# Sequence changes in a nanobody against tubulin-specific chaperone A

The target is tubulin-specific chaperone A from Schizosaccharomyces pombe.

Target sequence: MSNTVRSLVIKTNVVKRIIKDVELAHIDINEAEKRVQSKIDNGEDSAEIEHQKFVLKKHLEALPDALVRLRNATNDLESISSDSAYEGTPELEQANEYLEKAKEVIEKEQTNFPTNGYH

Starting nanobody, numbered sequentially along the chain: QVQLQESGGGLVQAGGSLRLSCTTSGFLPGGRAISWFRQAPGEEREFVGAISWKTDVTYYADSVKGRFTISRDNAKNTFYLQMNSLKTEDTAVYYCAASRNYVPLLYAVDYWGQGTQVTVSS

Predicted starting complex, target first:
């Protein structure tokens, strides 16, 4: 694998991992919120409720960071993948697949946010 | 339909403090968060912090952690952003936002306020 193609594969895999991190962060937030609410509803000990609120807070903080990383990794991959030297390669095909997936994730997370154009 | 009105913006010296208010009216079915964003001239709108509607859990952008605090007064339908140790880079229009999605920084804001200007002078 040439040095250039190896870089394409590495950057594709970075995007792939961060997409998974975003998915997991949503699951973790939802599950942690349910645990907090359930313990409140059941009248559990206040120290336990505060611990679960702390866990929820950690998950909430992780999602924005993952989305910043996804944008940066997607831009980086898109920049390198524009080189015509990659045309016809399976590595470029995979990179384009994950670029499309990443843009869909970013767009879904950006609905309702004002911009200088479309949401 | 929720309406949001920010107030409390103004001019403050670096190192100073300022408290913003976000008064809510109406009801957002399935509302999950009230959050604060800011936008400096020529920049994209930036997440500042949020409070979860159901659990009161707060969280903040790294740039403001330890300096800014979000709180609420349900009797007044008002959320507050307490800004301490202000820096010139905190200068921006500050917006409150409401969302039915859980994390409004993640682009799921349903309603925006009109914004209030905060200017931090050196």
């Amino acid at each position: 694998m040439s040095n250039t193609v190896r870089s394409l594969v590495i950057k594709t895999n970075v995007v792939k991992r961060i997409i998974k991190d975003v998915e997991l962060a949503h699951i973790d937030i939802n599950e942690a919120e349910k645990r907090v609410q359930s313990k409140i509803d059941n009248g559990e000990d206040s120290a336990e409720i505060e611990h679960q609120k702390f866990v929820l807070k950690k998950h909430l903080e992780a999602l924005p960071d993952a989305l910043v990383r996804l944008r940066n990794a997607t831009n980086d991959l898109e920049s390198i993948s524009s080189d015509s030297a990659y045309e016809g390669t399976p590595e470029l095909e995979q990179a384009n697949e994950y670029l499309e997936k990443a843009k869909e994730v970013i767009e879904k997370e950006q609905t309702n946010f004002p911009t200088n154009g479309y949401h | 339909q929720v309406q949001l009105q920010e107030s409390g913006g103004g001019l403050v010296q670096a190192g100073g403090s300022l408290r913003l208010s976000c008064t809510t009216s109406g009801f957002l079915p399935g509302g999950r968060a009230i959050s604060w964003f800011r936008q400096a001239p020529g920049e994209e709108r930036e997440f500042v912090g949020a409070i979860s509607w159901k659990t009161d859990v707060t969280y903040y952008a790294d740039s403001v952690k330890g300096r800014f605090t979000i709180s609420r007064d349900n009797a007044k339908n008002t959320f507050y952003l307490q800004m301490n140790s202000l820096k010139t880079e905190d200068t921006a229009v500050y917006y409150c936002a409401a969302s039915r999605n859980y994390v409004p920084l993640l682009y799921a804001v349903d309603y925006w306020g009109q914004g209030t200007q905060v200017t931090v002078s050196s």

All structures and outcomes described here are computed predictions, and none has been verified by measurement.

## 1. L105F

Swapping in L105F leaves predicted binding about the same as that of the starting design, which remains the baseline. The change replaces a branched aliphatic side chain in CDR3 with a larger aromatic one. Neither version can be placed reliably on the target, so there are no contacts to compare.

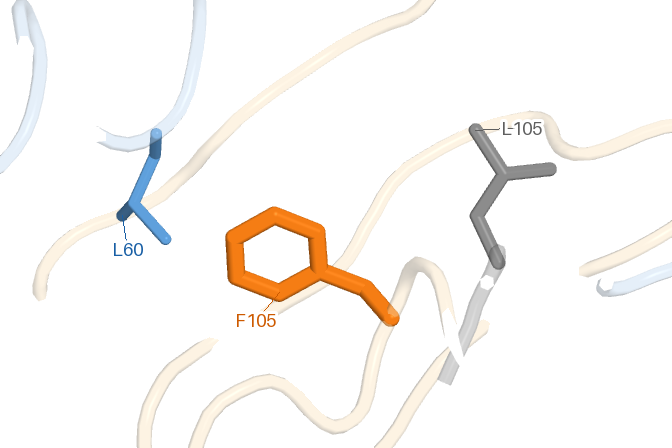
L105F near target Leu60, with the old binder laid onto the new pose, the old side chain in gray, the new one in orange and target residues in blue. These views use one predicted model apiece and draw its polar contacts as dashes; the description keeps to bonds found in a majority of the models.

## 2. Y107F

Predicted target engagement with Y107F is comparable to the baseline. This CDR3 change removes a hydroxyl and keeps the aromatic ring. The binding position is uncertain with either residue, and Tyr107 stays in the binder.

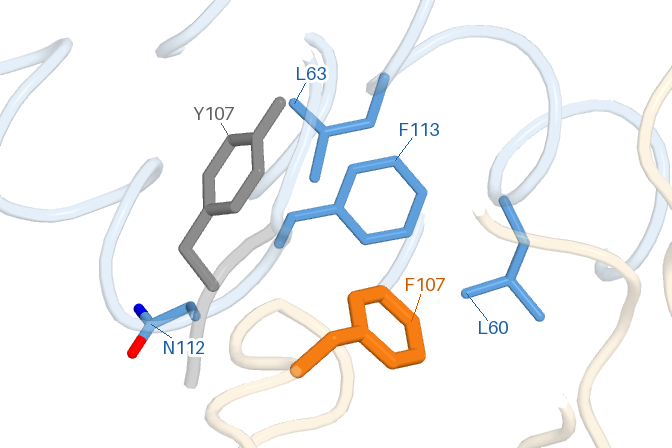
Y107F with target Leu60, Leu63, Asn112 and Phe113, the old binder overlaid on the new pose.

## 3. Y102R

With Y102R in place, the binder is expected to bind about as well as before. A flexible, positively charged side chain replaces an aromatic one in CDR3, but the nanobody still has no well-defined position on the target. The change is not kept.

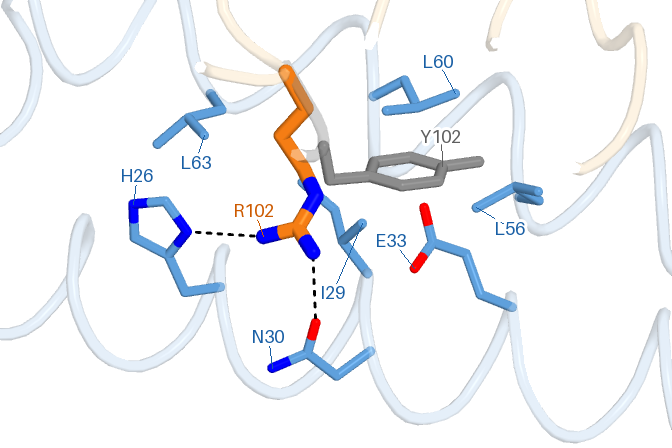
Y102R among target residues including Ile29, Glu33 and Leu60.

## 4. T55V

The T55V variant is predicted to bind slightly more strongly and becomes the baseline. A defined pose now emerges, in which Val55 of CDR2 rests against target Val36 and makes a backbone hydrogen bond to target Lys53. Valine has the shape of threonine with a methyl in place of the hydroxyl, which probably suits this nonpolar spot on the helical surface.

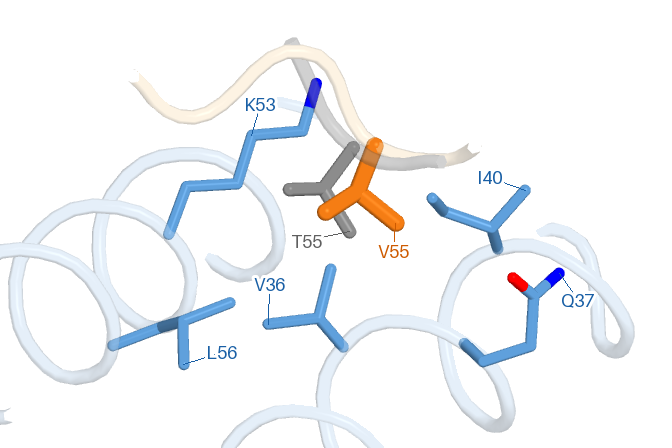
T55V with target Val36, Gln37, Ile40, Lys53 and Leu56.

## 5. V57R, Y102H and Y107Q

Together, V57R, Y102H and Y107Q make predicted binding weaker and are discarded. In the baseline, Val57 of CDR2 lies against target Lys53, Leu56 and Lys57. In CDR3, Tyr102 contacts target Ile29, Glu33 and Leu60 and hydrogen-bonds to that glutamate, while Tyr107 meets target Lys108 and Glu109.

The variant has no reliable pose. An arginine beside the target lysines may be repelled, and both CDR3 changes reduce packing surface, but these effects cannot be separated.

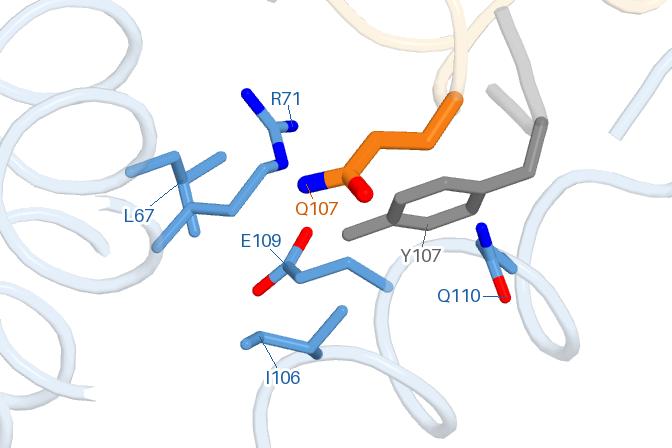
Y107Q near target Arg71, Glu109 and Gln110, with the old binder superposed on the new pose.

## 6. P29G

Introducing P29G gives a weaker predicted binder, so the proline is retained. Pro29 in CDR1 makes no persistent contact with the target, yet the pose becomes uncertain without it. Proline restricts the backbone and glycine frees it, so the loss may reflect a looser loop.

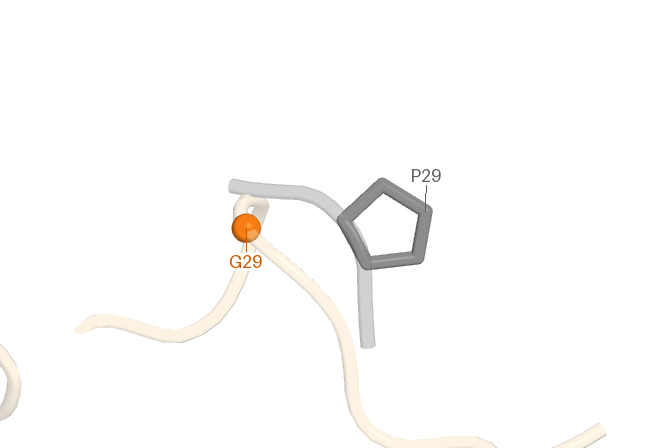
P29G, with no target residue near enough to be drawn.

## 7. S52T, W53L and D110N

The combined effect of S52T, W53L and D110N is improved predicted engagement, and all three enter the baseline. None of the original residues touches the target consistently. In CDR2, Thr52 now packs against target Leu60, perhaps through its added methyl, while Leu53 remains without a lasting contact. In CDR3, Asn110 removes a negative charge and grazes target Thr111.

The gain comes although binder Arg32 loses its hydrogen bond to target Asn30 and its salt bridge with target Glu33. This variant does not show which change is responsible.

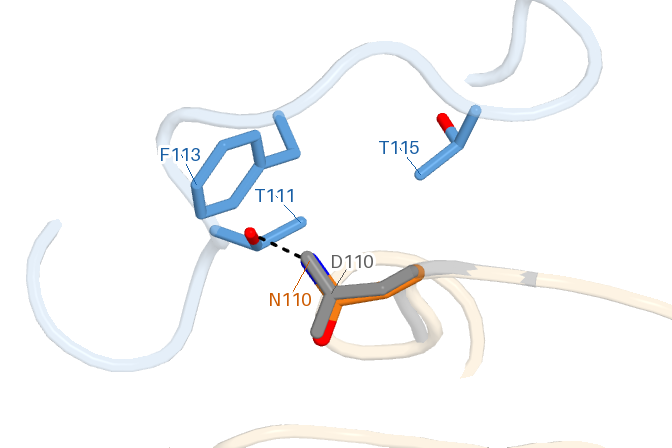
D110N with target Thr111, Phe113 and Thr115, the old binder laid onto the new pose.

## 8. T52Y

The T52Y variant is modelled as binding about as strongly as the baseline and is not adopted. Binder Thr52 contacts only target Leu60, whereas tyrosine also reaches target Leu56 and Glu33 and hydrogen-bonds to the latter. The pose shifts, bringing binder Gln1 to target Thr115 and Asn116. These additional contacts yield no evident advantage.

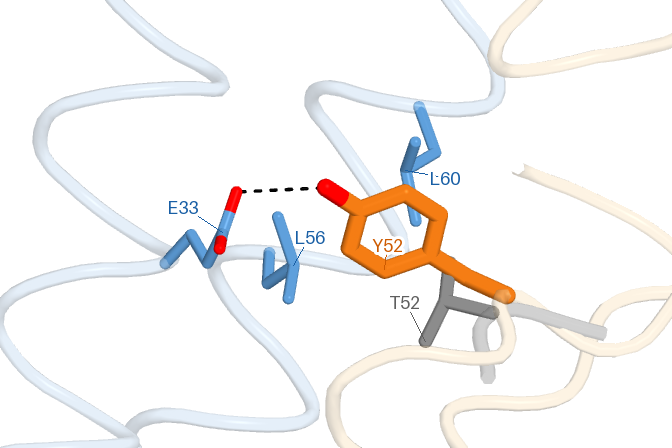
T52Y beside target Glu33, Leu56 and Leu60.

## 9. T58A

T58A makes predicted binding slightly stronger and is carried forward. This CDR2 position only brushes target Lys57, whether it holds threonine or the smaller alanine. The contacts do not explain the small gain.

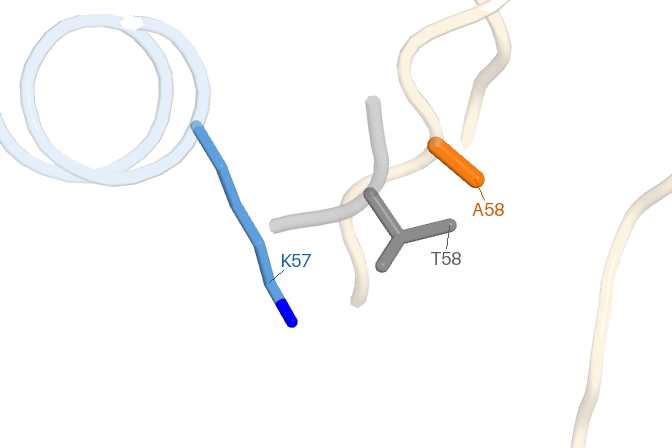
T58A next to target Lys57.

## 10. V55N, Y59N and V109S

Swapping in V55N, Y59N and V109S produces a far weaker predicted binder, and the baseline stands. Before the changes, binder Val55 sits against target Val36 and Gln37, and Tyr59, also in CDR2, covers target Leu60 and Glu61. Val109 in CDR3 has no stable contact.

With small polar residues at all three positions, the binder can no longer be placed with confidence. Lost nonpolar packing by CDR2 is a likely cause, although no single change is isolated.

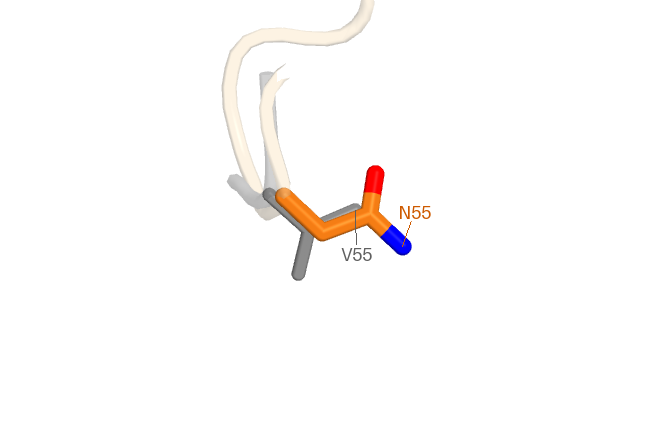
V55N with the old binder overlaid on the new pose and no target residue close enough to draw.

## 11. Y102K, Y107W and A108T

With the CDR3 changes Y102K, Y107W and A108T, computed engagement is comparable to the baseline, and none is kept. Binder Lys102 forms a salt bridge with target Glu33 in place of the tyrosine's hydrogen bond, but gives up packing against target Ile29 and Leu60. Binder Trp107 extends beyond the tyrosine's contact with target Gln110 to Arg71, Ile106 and Glu109. Binder Thr108 presses on target Glu109 and Gln110, which alanine only skims.

The pose moves, and binder Lys54 and Pro104 lose contact with target Glu33 and Pro64, respectively. Gains and losses appear to cancel.

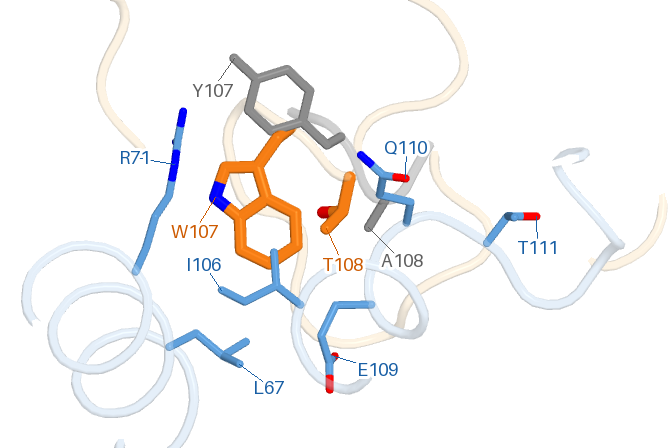
Y107W and A108T with target residues including Arg71, Ile106, Glu109 and Gln110.

## 12. V55I, A108T and N110I

With V55I, A108T and N110I in place, the binder is expected to bind less well, so the set is dropped. Binder Ile55 keeps contact with target Val36 but exchanges Gln37 for Leu56. Binder position 108 trades light contact with target Glu109 and Gln110 for Asn112, and position 110 loses its faint contact with target Thr111 and Phe113.

In the altered pose, framework Phe37 and Arg45 meet target Phe113, while binder Tyr102 loses its hydrogen bond to target Glu33 and its packing against Leu60. The new side chains may favor an orientation that fits the helices less well.

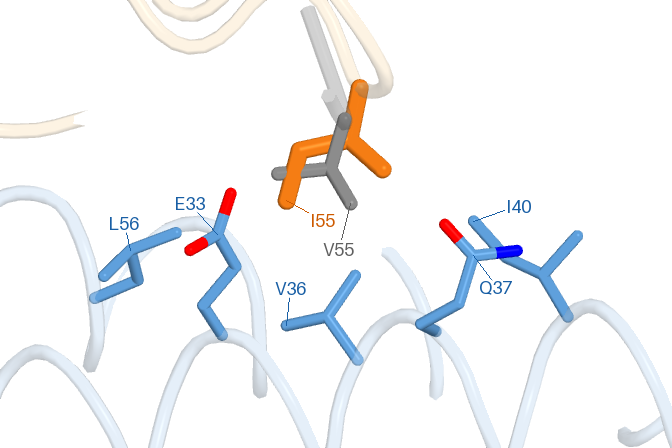
V55I with target Glu33, Val36, Gln37, Ile40 and Leu56.

## 13. Y59K

The Y59K variant is predicted to bind far less strongly than the baseline and is rejected. Binder Tyr59 lies over target Leu60 and Glu61, and replacing it alone is enough to leave the pose undefined. Lysine could in principle pair with the glutamate, but it probably covers the leucine poorly and may be repelled by target Lys57.

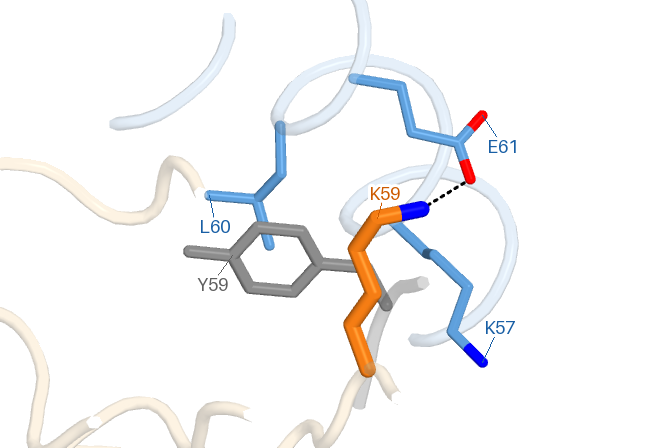
Y59K near target Lys57, Leu60 and Glu61.

## 14. V109T

V109T makes no appreciable difference to predicted binding, and valine stays. Binder Val109 has no persistent contact, whereas threonine, in a shifted pose, lies along target Thr111, Asn112 and Phe113 and forms main-chain hydrogen bonds with them. Binder Arg32 also regains its salt bridge with target Glu33.

However, binder Tyr102 loses its hydrogen bond to target Glu33 and its contact with Leu60, and binder Pro104 leaves target Pro64. A closer fit to the target loop seems to be offset on the helices.

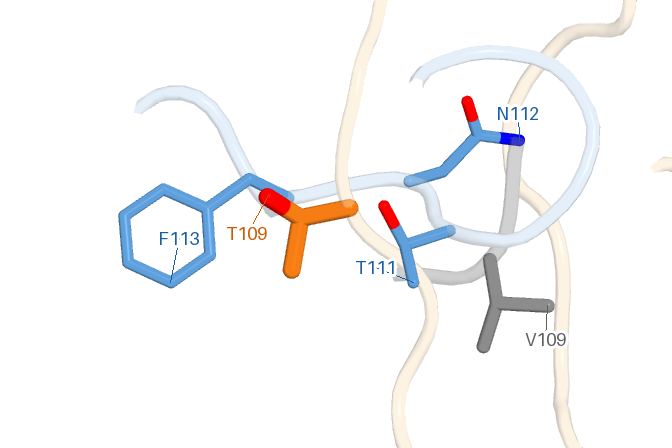
V109T with target Thr111, Asn112 and Phe113, the old binder superposed on the new pose.

## 15. Y59V, Y102L and P104Y

Introducing Y59V, Y102L and P104Y leaves predicted binding much like that of the baseline, which is retained. The pose shifts, with binder Val59 still contacting target Leu60 and Glu61 and adding Lys57. Binder Leu102 meets target Ile29 and Glu33 but lacks the tyrosine's hydrogen bond and its Leu60 contact. In CDR3, position 104 moves from target Pro64 to His26 and Glu109.

Valine is tolerated at binder position 59 in this combination, unlike lysine alone, suggesting that nonpolar character matters more there than aromaticity.

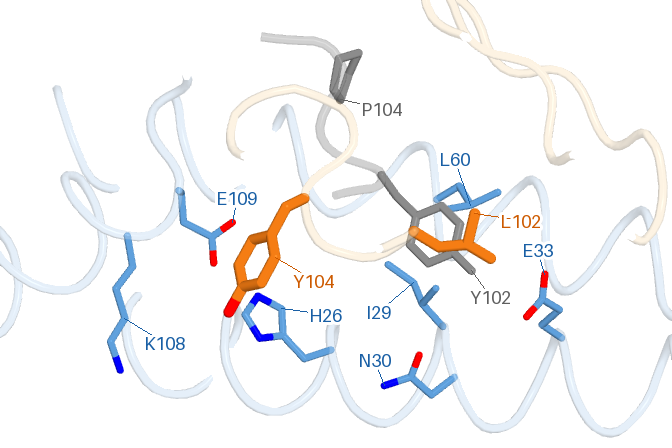
Y102L and P104Y with target residues including His26, Ile29, Glu33 and Glu109.

## 16. Y107G

The effect of Y107G is improved predicted engagement, and this variant becomes the baseline. Binder Tyr107 leans on target Gln110, while glycine instead makes a backbone-to-backbone hydrogen bond with target Asn112. Removing the side chain may let CDR3 bend and approach the target loop more closely.

As the pose adjusts, framework Tyr60 gains a backbone hydrogen bond to target Glu61, and binder Tyr102 packs against target Glu33. Binder Val103 takes over from Pro104 against target Pro64.

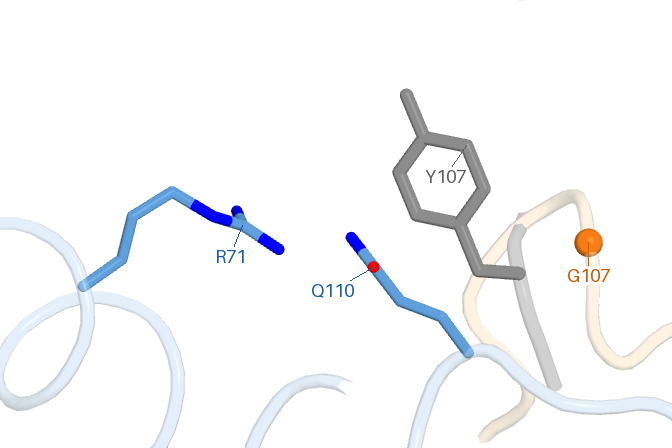
Y107G with target Arg71 and Gln110.

## 17. N110D

With N110D restoring the starting residue, the binder is expected to bind less well, and asparagine is kept. Binder Asn110 lightly touches target Asn112 and Phe113, whereas aspartate hydrogen-bonds to Asn112. Elsewhere, target Glu61 loses its hydrogen bond with binder Tyr60 and its packing with binder Lys65, which now lies near the like-charged target Lys58. Binder Leu105 also leaves target Glu109.

These losses appear to outweigh the new bond. The result suggests that D110N contributes to the gain in variant 7, although the background differs.

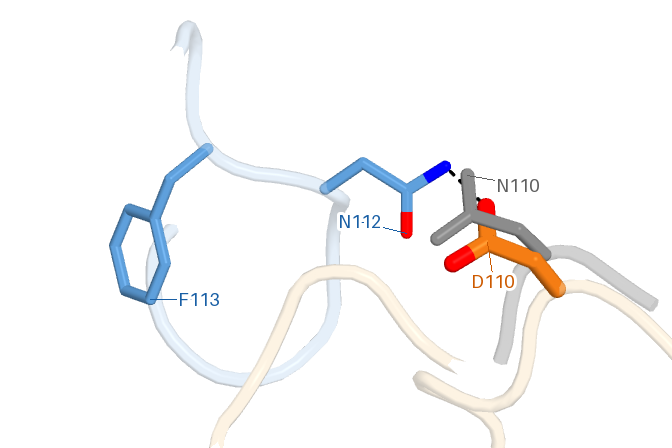
N110D beside target Asn112 and Phe113.

## 18. A58D, G107Q and A108H

The variant carrying A58D, G107Q and A108H is predicted to bind far less strongly and is discarded. Binder Asp58, like alanine, only grazes target Lys57. Binder Gln107 hydrogen-bonds to target Arg71 and contacts Gln110. Binder His108 bonds to the backbone of target Ile106 and Gln110 and packs against Glu109, Gln110 and Phe113.

These interactions replace the main-chain pairing of binder Gly107 with target Asn112 and of binder Ala108 with target Gln110. The pose shifts, and binder Lys54, Val55 and Tyr60 also lose contacts. Larger side chains may hold the CDR3 backbone away from the target, although a cost from Asp58 cannot be excluded.

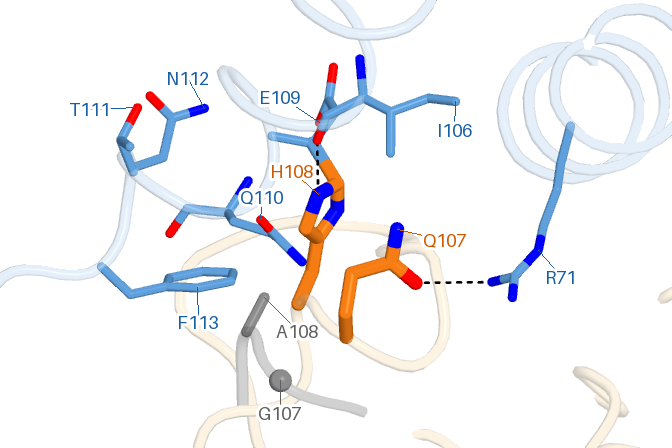
A108H and G107Q with target residues including Arg71, Ile106, Gln110 and Phe113.

## 19. P29G

On the present baseline, P29G again makes predicted binding weaker and is not kept. Neither residue at this CDR1 position contacts the target steadily, but binder Ala108 and Val109 lose their backbone hydrogen bonds to target Gln110 and Asn112, respectively. As in variant 6, the effect seems indirect, with a stiffer CDR1 perhaps helping to position CDR3.

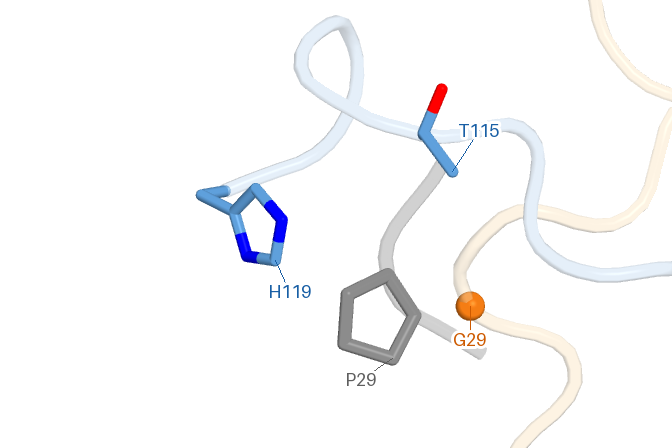
P29G with target Thr115 and His119.

## Final design and target preferences

The best design is variant 16, which carries S52T, W53L, T55V, T58A, Y107G and D110N. It is predicted to bind far better than the starting nanobody, and its interface is modelled with moderate confidence.

Final sequence: QVQLQESGGGLVQAGGSLRLSCTTSGFLPGGRAISWFRQAPGEEREFVGAITLKVDVAYYADSVKGRFTISRDNAKNTFYLQMNSLKTEDTAVYYCAASRNYVPLLGAVNYWGQGTQVTVSS

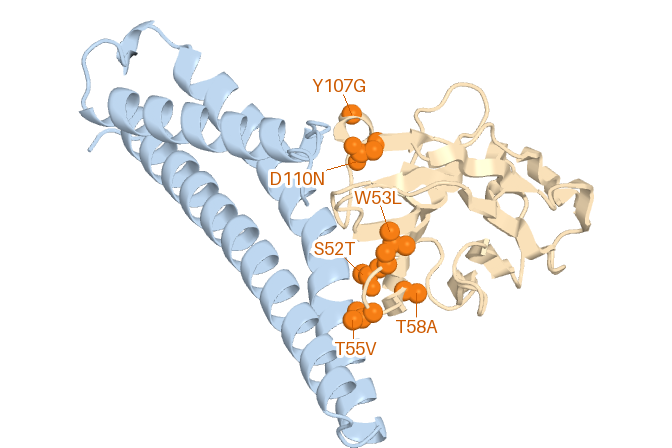
The final complex, with the target in pale blue, the binder in pale orange and side chains that differ from the start as orange spheres.

On the target helices, the predictions favor nonpolar packing from CDR2. Binder Val55 fits against target Val36 and Gln37, and binder Val57 against target Lys53, Leu56 and Lys57. Binder position 59 appears to need an aromatic or aliphatic side chain over target Leu60 and Glu61. Around this patch, binder Lys54 contacts target Glu33, while framework Tyr60 and Lys65 hold target Glu61 through a backbone hydrogen bond and a salt bridge. Alanine is slightly preferred to threonine at binder position 58.

In CDR3, Tyr102 combines packing against target Ile29 and Leu60 with a hydrogen bond to Glu33, although lysine and leucine are tolerated alongside other changes. Binder Val103 covers target Leu63 and Pro64, binder Leu105 meets target Glu109 and Gln110, and binder Arg100 rests on target Pro114 and Thr115. Where the target helix gives way to a loop, the predictions favor backbone hydrogen bonding from binder residues 107 to 109 to target Gln110 and Asn112. The best arrangement has glycine at 107, a small alanine at 108 and neutral asparagine rather than aspartate at 110.

The predictions argue against lysine at binder position 59 and glycine in place of binder Pro29. With less certainty, because the changes come in groups, they also disfavor polar or charged replacements for binder Val55 and Val57, and bulky residues at 107 and 108 once the backbone pairing is established. New contacts tend to bring no predicted benefit when they displace existing ones on the helices.